# Side-chain replacements in a nanobody against SPEG neighbor protein

## The starting design

The starting design was a 120-residue nanobody (VHH), modelled against the Ig-like domain of human SPEG neighbor protein.

Target sequence: PRVLEPLKDVVLIEGSAAKLTCRISAFPDPFIRWSKDGKELRDGPKYRYVFEDPDVVALVVRDGELADLGQYSINVTNPFGQCSDSARIL

Starting nanobody: QVQLQESGGGSVQAGGSLRLSCVASGSVSSIDIYDWYRQAPGKQRELVAGIDSSGRTSYGDFVKGRFTISRDNAKNTVYLQMDSLKPEDTAVYYCAALIFRSPSVVSDYWGHGTQVTVSS

Here is the predicted structure of the unmutated complex.
Amino acid sequence: PRVLEPLKDVVLIEGSAAKLTCRISAFPDPFIRWSKDGKELRDGPKYRYVFEDPDVVALVVRDGELADLGQYSINVTNPFGQCSDSARIL
Amino acid sequence: QVQLQESGGGSVQAGGSLRLSCVASGSVSSIDIYDWYRQAPGKQRELVAGIDSSGRTSYGDFVKGRFTISRDNAKNTVYLQMDSLKPEDTAVYYCAALIFRSPSVVSDYWGHGTQVTVSS
């Protein structure tokens, strides 16, 4: 797998949502993991894993607060390997 | 630009059921995700369930299969079917909508909430 259009830094507005988006090439059957400062984020209420196209993936961080600032990473794996990318929420 | 109106709240005994509805108006064709949140007195707001435009759903861990989110696109309405209710489910339930404006820009919209009270 590989990243075709990388993550970009985004600005967090307190109380609002922030979205980190990238385009990937991960055929076949990619597995997506998001992390913040090295700790895995669970897909769920606070952190929403989003799949917009076969090749566009995103993380939405809801109800933004100061603790949500920091470095976020995506790790993409499939049977043939893995790739990753990082960006900051500021 | 999007308005959300919840209904269906009320009082029930433990073990009972309620169905919440949220009707969206305004720029409804742009809505990418509908969510239900709840907030109990003295607690932080927490996400209960979400559904995206493709019908993919997600649930908070505390739901444990008791609640079901669904949508009716013809009526611009999202539902939360709540079964096997417990006193711990007592809260104000809010409908929310997300619109993805660009790869990095998202707007969210909130309803005014509907009270759910579960008594033992």

Residues are numbered sequentially along each chain, without an antibody numbering scheme. All structures and outcomes described here were computed, and none was tested experimentally.

The nanobody sat mainly against the target's strands. In CDR1, D35 formed salt bridges with target R48 and R62, while I33 packed against R48. From CDR2, S58 hydrogen-bonded to target R48 and R56 rested on target F51. CDR3 laid L98 against target R62, F100 across K19, V50 and V60, P103 against T21, and V106 on A17 and K19. The framework also took part, with Y37, R45 and L47 meeting target R62, D63 and P45, respectively.

Each candidate was built on the working design, the best so far, and compared with it.

## Candidate 1: F100R and S104N

Both replacements lay in CDR3, where F100 covered target K19, V50 and V60, and S104 grazed V10 and K19. The candidate was predicted to bind far worse, gave no reliable pose and was discarded. Arginine plausibly suited the largely nonpolar patch beside a lysine poorly, although its effect could not be separated from that of S104N.

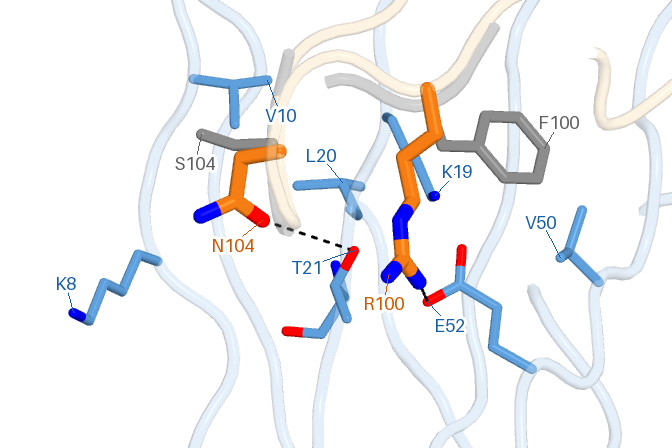
F100R and S104N near target V10, K19, V50 and E52, with old side chains gray, new ones orange and target residues blue. Throughout, dashed lines are the polar contacts of just the one model drawn; the text counts only contacts that most of the models share.

## Candidate 2: D35E, A96Q and S102E

D35 paired with target R48 and R62, while in CDR3, A96 brushed target R62 and S102 brushed K19. Together the replacements were expected to hurt greatly, and the working design stood. With no dependable model of the complex, the loss could not be traced to any one of them.

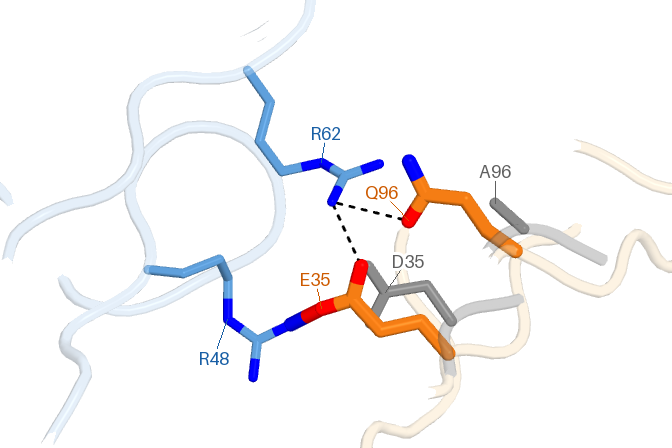
D35E and A96Q beside target R48 and R62.

## Candidate 3: D35E

Here D35, which bridged target R48 and R62 and packed against the latter, was lengthened to glutamate on its own. This candidate was predicted to bind better and became the working design. E35 kept the salt bridges, while L47 gained packing on target R48 and V106 on target A18. A small adjustment in seating may explain the gain. The result also pointed to A96Q, S102E or the combination as the previous candidate's problem.

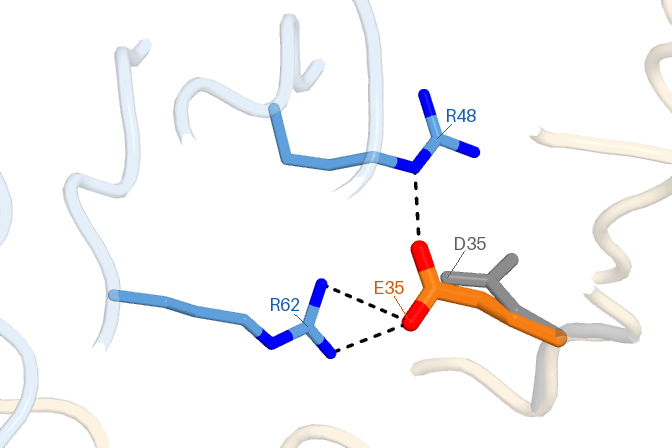
D35E with target R48 and R62, the old binder laid onto the new pose.

## Candidate 4: S58N and P103R

By now S58 in CDR2 only skimmed target R48. P103 in CDR3 packed on target T21 and hydrogen-bonded to it through the backbone. The pair was expected to help, and both replacements were carried forward.

N58 hydrogen-bonded to target R48. R103 retained the T21 contacts, added a salt bridge with target E5, and donated hydrogen bonds to the backbone of target P6 and T21. These polar contacts presumably outweighed its proximity to the like-charged target K8 and the loss of packing between binder R45 and target P45. Neither replacement could be credited alone.

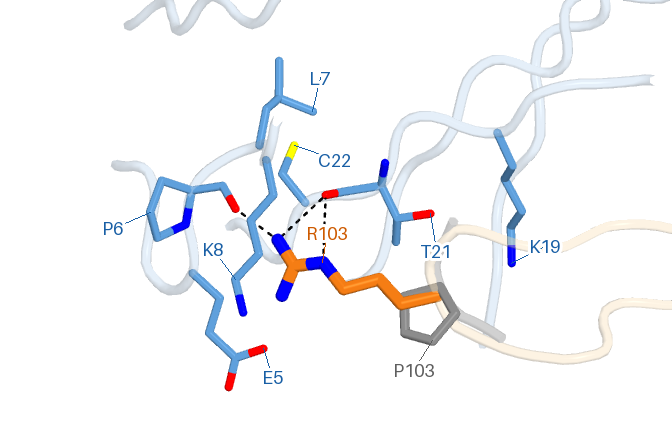
P103R among target E5, P6, K8 and T21.

## Candidate 5: L98M, F100S and S104P

Within CDR3, L98 leaned on target R62, F100 now packed on K19, V50 and E52, and S104 lay at the edge of V10 and K19. The candidate was predicted to bind much worse and was dropped, having no trustworthy pose. Removing the aromatic ring or constraining the loop with proline could each have contributed.

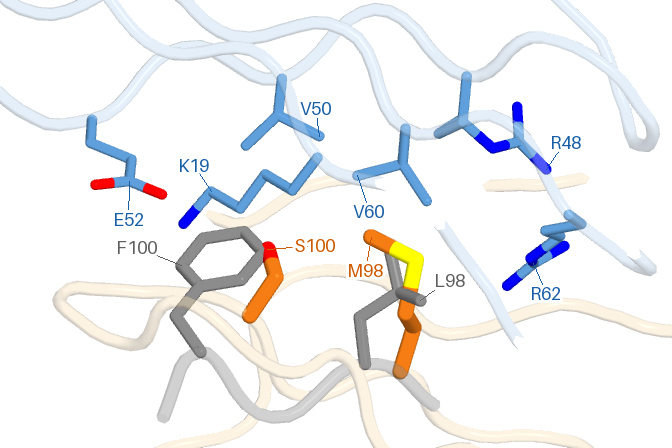
F100S and L98M near target K19, V50, E52 and R62.

## Candidate 6: S54G

S54 in CDR2 had no persistent contact with the target. Replacing it with glycine left predicted binding about the same, so serine stayed. G54 made no steady contact either, consistent with a position outside the interface.

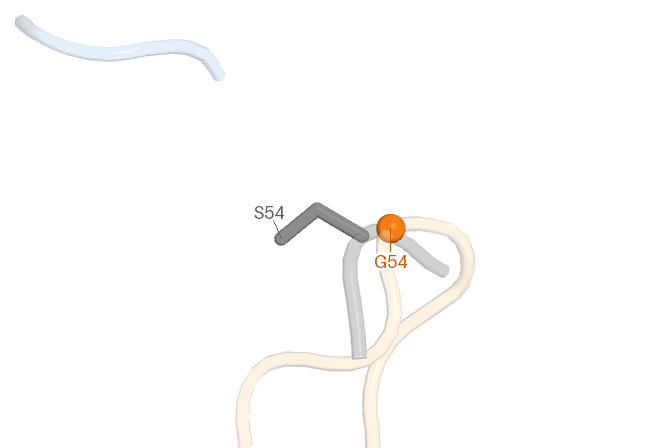
S54G, with no target residue close enough to be drawn.

## Candidate 7: V106M

V106 in CDR3 nestled against target A17, A18, K19 and V60. Methionine there was expected to hurt severely and was not kept. No credible pose emerged, which suggested that this shallow site accommodated compact, branched valine but not a longer side chain, even a hydrophobic one.

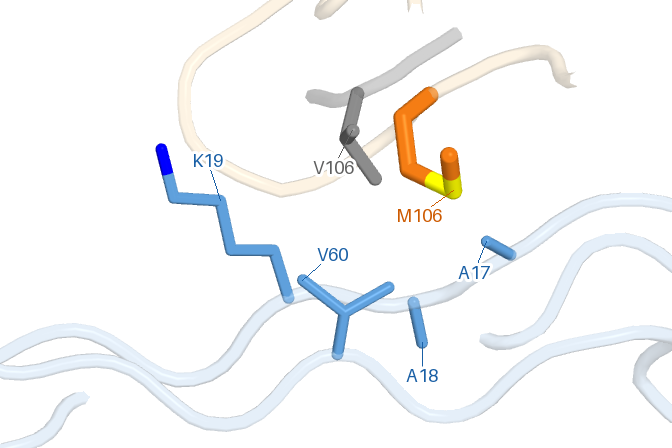
V106M against target A17, A18, K19 and V60.

## Candidate 8: V106L and D108W

This candidate altered the same valine together with D108, a CDR3 residue that packed against target R62 and formed a salt bridge with it. It was predicted to bind far worse and was set aside without a reliable pose. Leucine may have crowded the valine's site, and tryptophan removed a complementary charge, but their shares of the loss were unknown.

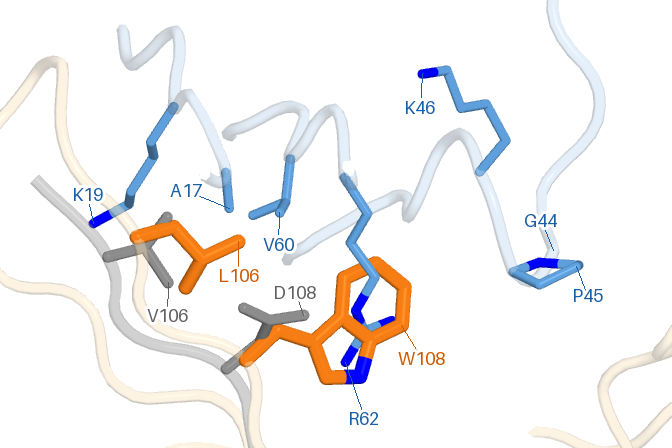
V106L and D108W near target A17, K19, V60 and R62, the variant laid onto the earlier design's pose.

## Candidate 9: F100S

The ring of F100, lying on target K19, V50 and E52, was exchanged for serine with no other replacement. The candidate was predicted to bind much worse, and phenylalanine remained. S100 hydrogen-bonded to target K19 and E52, but the packing was gone. Exposed hydrogen bonds, which compete with water, apparently could not substitute for covering V50 and the aliphatic parts of its charged neighbors.

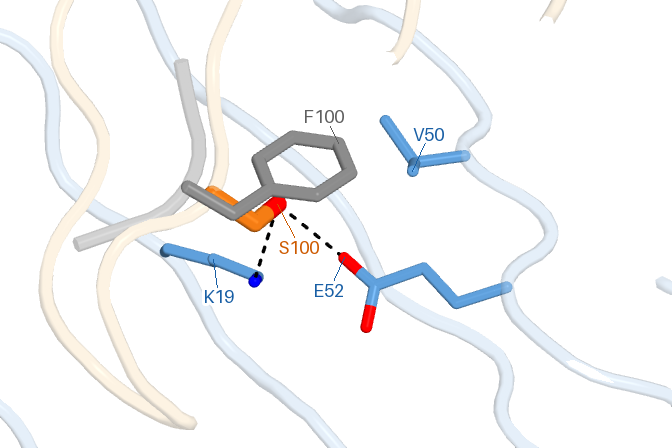
F100S with target K19, V50 and E52.

## Candidate 10: E35T

Threonine replaced the CDR1 glutamate that bridged target R48 and R62. This was expected to hurt and was not adopted. T35 offered only a hydrogen bond to R48. Elsewhere, Y37 gained packing on target R62 and L47 on target G44, while L98 lost its contact with R62. The likeliest cost was the missing negative charge beside the arginines.

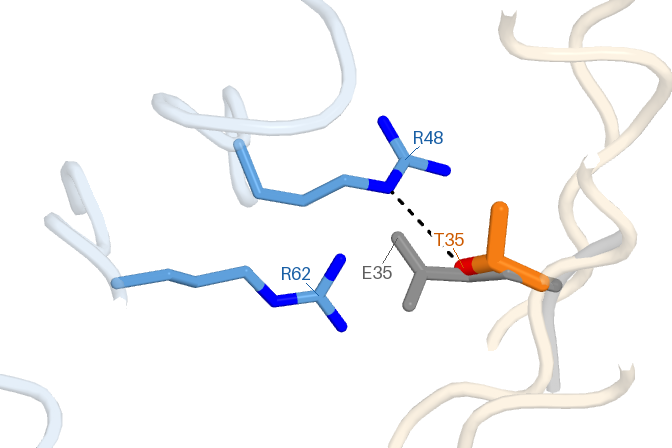
E35T beside target R48 and R62.

## Candidate 11: R103K

R103 paired with target E5, bonded to the backbone of P6 and T21, and lay close to K8. With lysine, the candidate was predicted to bind about equally well, and arginine was retained. K103 preserved the E5 salt bridge, the T21 packing and its own backbone bond to T21. It lost arginine's side-chain bonds to the target backbone but also the close approach to K8, changes that may have offset each other.

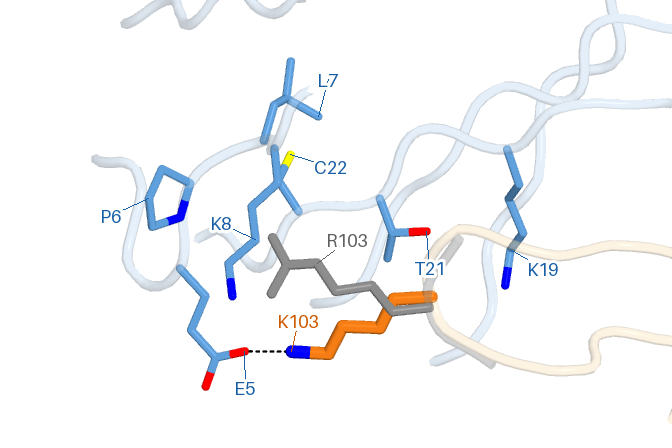
R103K among target E5, P6, K8 and T21.

## Candidate 12: E35D, G50S and S102P

E35 engaged target R48 and R62, G50 in CDR2 lay just within reach of R48, and the backbone of S102 hydrogen-bonded to target K19. The set was expected to hurt greatly and was rejected.

D35 bridged only R62, S50 hydrogen-bonded to R48, and P102 had no steady contact. Y37 also lost its bond to target R62, and R103 lost bonds to target P6 and T21. Proline, which lacks a backbone NH, may have unsettled CDR3, while serine may have competed with D35 for R48.

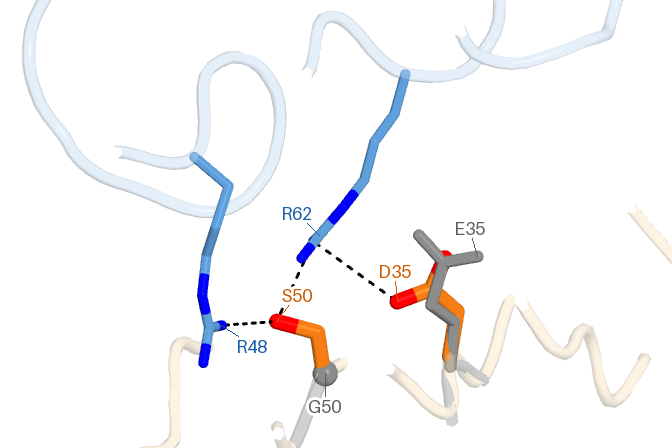
E35D and G50S with target R48 and R62, the old binder laid onto the new pose.

## Candidate 13: E35F and S104Q

These replacements removed the acid facing target R48 and R62 and enlarged the serine that grazed target V10 and K19. The candidate was predicted to bind far worse, yielded no convincing pose and went no further. A bulky, uncharged ring at position 35 was the more plausible cause, although it was not tested alone.

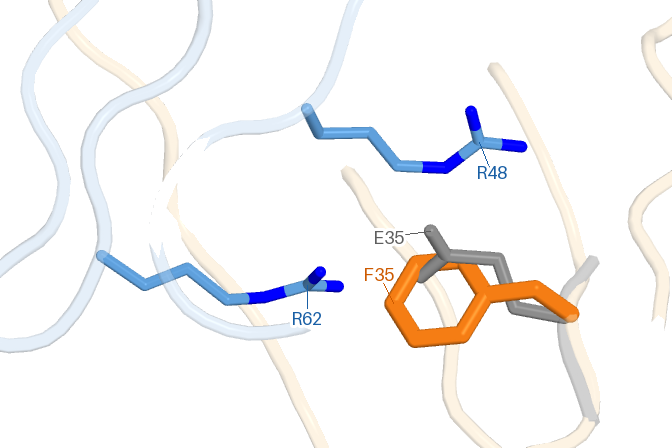
E35F near target R48 and R62, the variant laid onto the earlier design's pose.

## Candidate 14: S104E

S104, in marginal contact with target V10 and K19, became glutamate. The replacement was expected neither to help nor to hurt appreciably, and it was not carried forward. E104 packed on target K8 and V10 but formed no salt bridge, suggesting that nearby lysines alone did not make an acid useful.

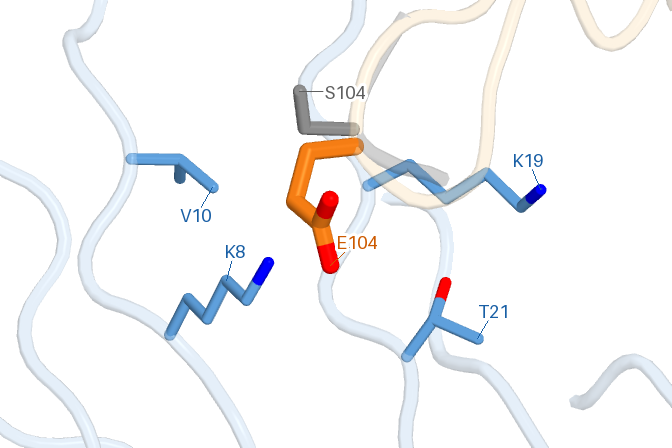
S104E near target K8, V10 and K19.

## Candidate 15: I33V, F100Y and S102P

I33 in CDR1 now packed on target V50, as did F100, which also covered K19 and E52. The S102 backbone bonded to target K19. Changing all three gave a candidate predicted to bind much worse, leaving the working design in place. No reliable pose was available to distinguish disturbed packing around V50 from the effect of proline.

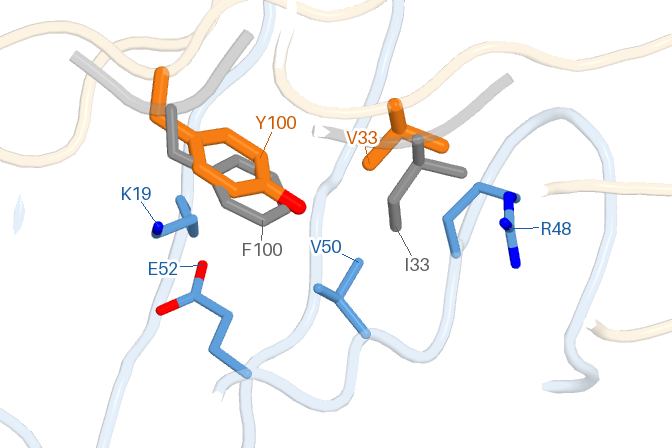
F100Y and I33V near target K19, R48, V50 and E52.

## Candidate 16: R56W, R103Y and S104Y

R56 in CDR2 hydrogen-bonded to the backbone of target F51, R103 engaged target E5, P6 and T21, and S104 skimmed V10 and K19. The aromatic replacements were expected to hurt, and none was kept.

W56 made no steady contact. Y103 hydrogen-bonded to target E5 and the R23 backbone, made backbone bonds to K19 and T21, and packed on T21 and V56. Y104 packed on target K8, and E35 gained packing on target R48. These contacts apparently did not repay the loss of the E5 salt bridge and the F51 bond.

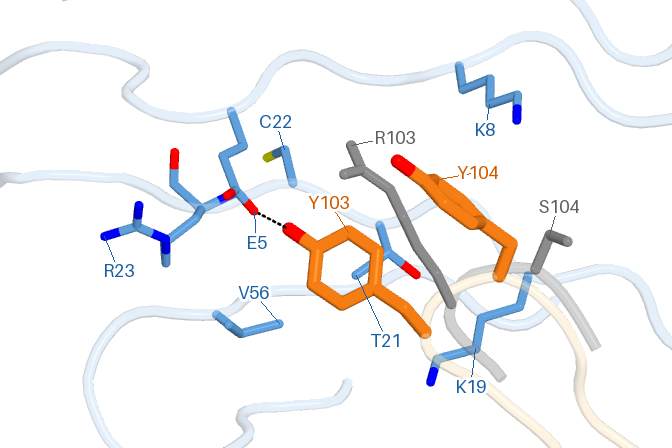
R103Y and S104Y near target E5, K8, T21, R23 and V56.

## Candidate 17: F100Y

This replacement added only a hydroxyl to the ring covering target K19, V50 and E52. The candidate was predicted to bind far worse, with no dependable pose, and F100 stayed. The site may have lacked room or a bonding partner for the hydroxyl. This replacement alone could have accounted for the loss in candidate 15.

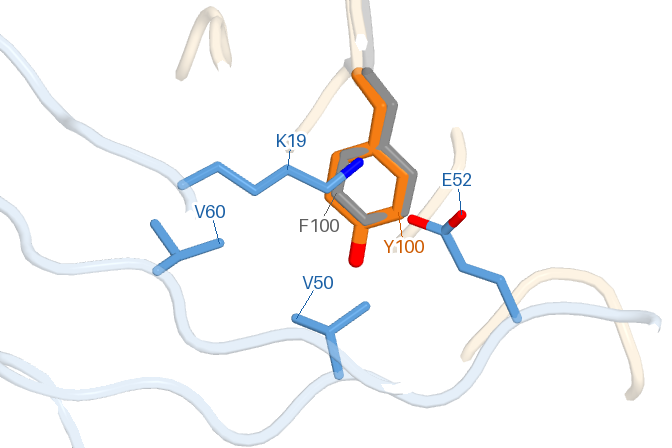
F100Y against target K19, V50, E52 and V60.

## Candidate 18: E35D and R103S

The acid bridging target R48 and R62 was shortened, and the arginine engaging target E5, P6 and T21 became serine. The combination was expected to hurt and was discarded. D35 maintained the salt bridges and packed on R48, whereas S103 kept only the packing and backbone bond at T21. Losing the reach to E5 and P6 seemed the likelier explanation.

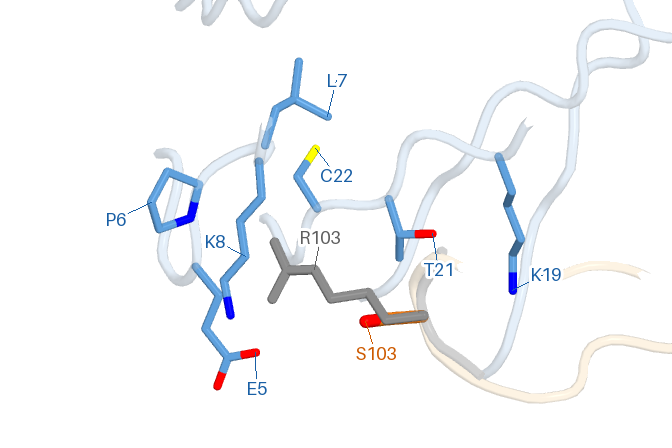
R103S among target E5, P6, K8 and T21.

## Candidate 19: Y34M, E35D and D52S

Y34 in CDR1 had no steady target contact, E35 paired with target R48 and R62, and D52 in CDR2 brushed target F51. This candidate was predicted to bind better and became the working design.

D35 preserved the salt bridges, while neither M34 nor S52 contacted the target steadily. S104 gained a backbone-to-backbone hydrogen bond with target K19, but I33 lost its packing on target V50 and L98 on target R62. These contacts did not clearly explain the gain, and no single replacement could be credited.

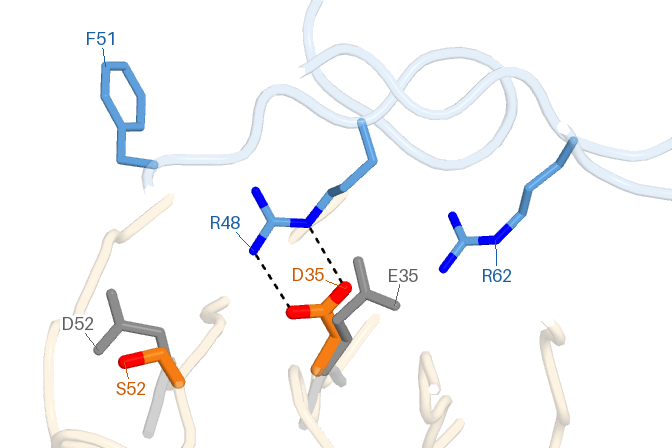
E35D and D52S near target R48, F51 and R62.

## The final design

Candidate 19 was the best overall and was predicted to bind far better than the start, with a confidently modelled interface. It carried Y34M, D52S, S58N and P103R, with position 35 back at aspartate.

Final sequence: QVQLQESGGGSVQAGGSLRLSCVASGSVSSIDIMDWYRQAPGKQRELVAGISSSGRTNYGDFVKGRFTISRDNAKNTVYLQMDSLKPEDTAVYYCAALIFRSRSVVSDYWGHGTQVTVSS

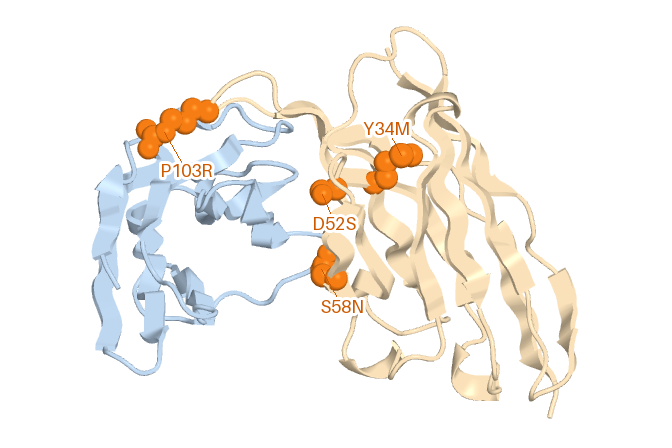
The final complex, with the target pale blue, the binder pale orange and side chains that differ from the start as orange spheres.

## What the target wants from a binder

The predictions favored an acid at binder position 35, facing target R48 and R62. Either aspartate or glutamate served, depending on the surrounding sequence. Around it, N58 hydrogen-bonded to R48, and Y37 and D108 engaged R62.

They also favored closely fitted nonpolar side chains in CDR3: phenylalanine at 100 over target K19, V50 and E52, and valine at 106 against A17, A18, K19 and V60. At binder position 103, a long, positively charged side chain able to reach target E5 and lie along T21 was preferred, with arginine and lysine about equal.

The predictions argued against neutralizing position 35, shrinking or hydroxylating F100, and lengthening V106. Proline at 102 and serine or tyrosine at 103 were also suspect, although they appeared only alongside other replacements. Glycine at 54 and glutamate at 104 were tolerated, but offered no predicted gain.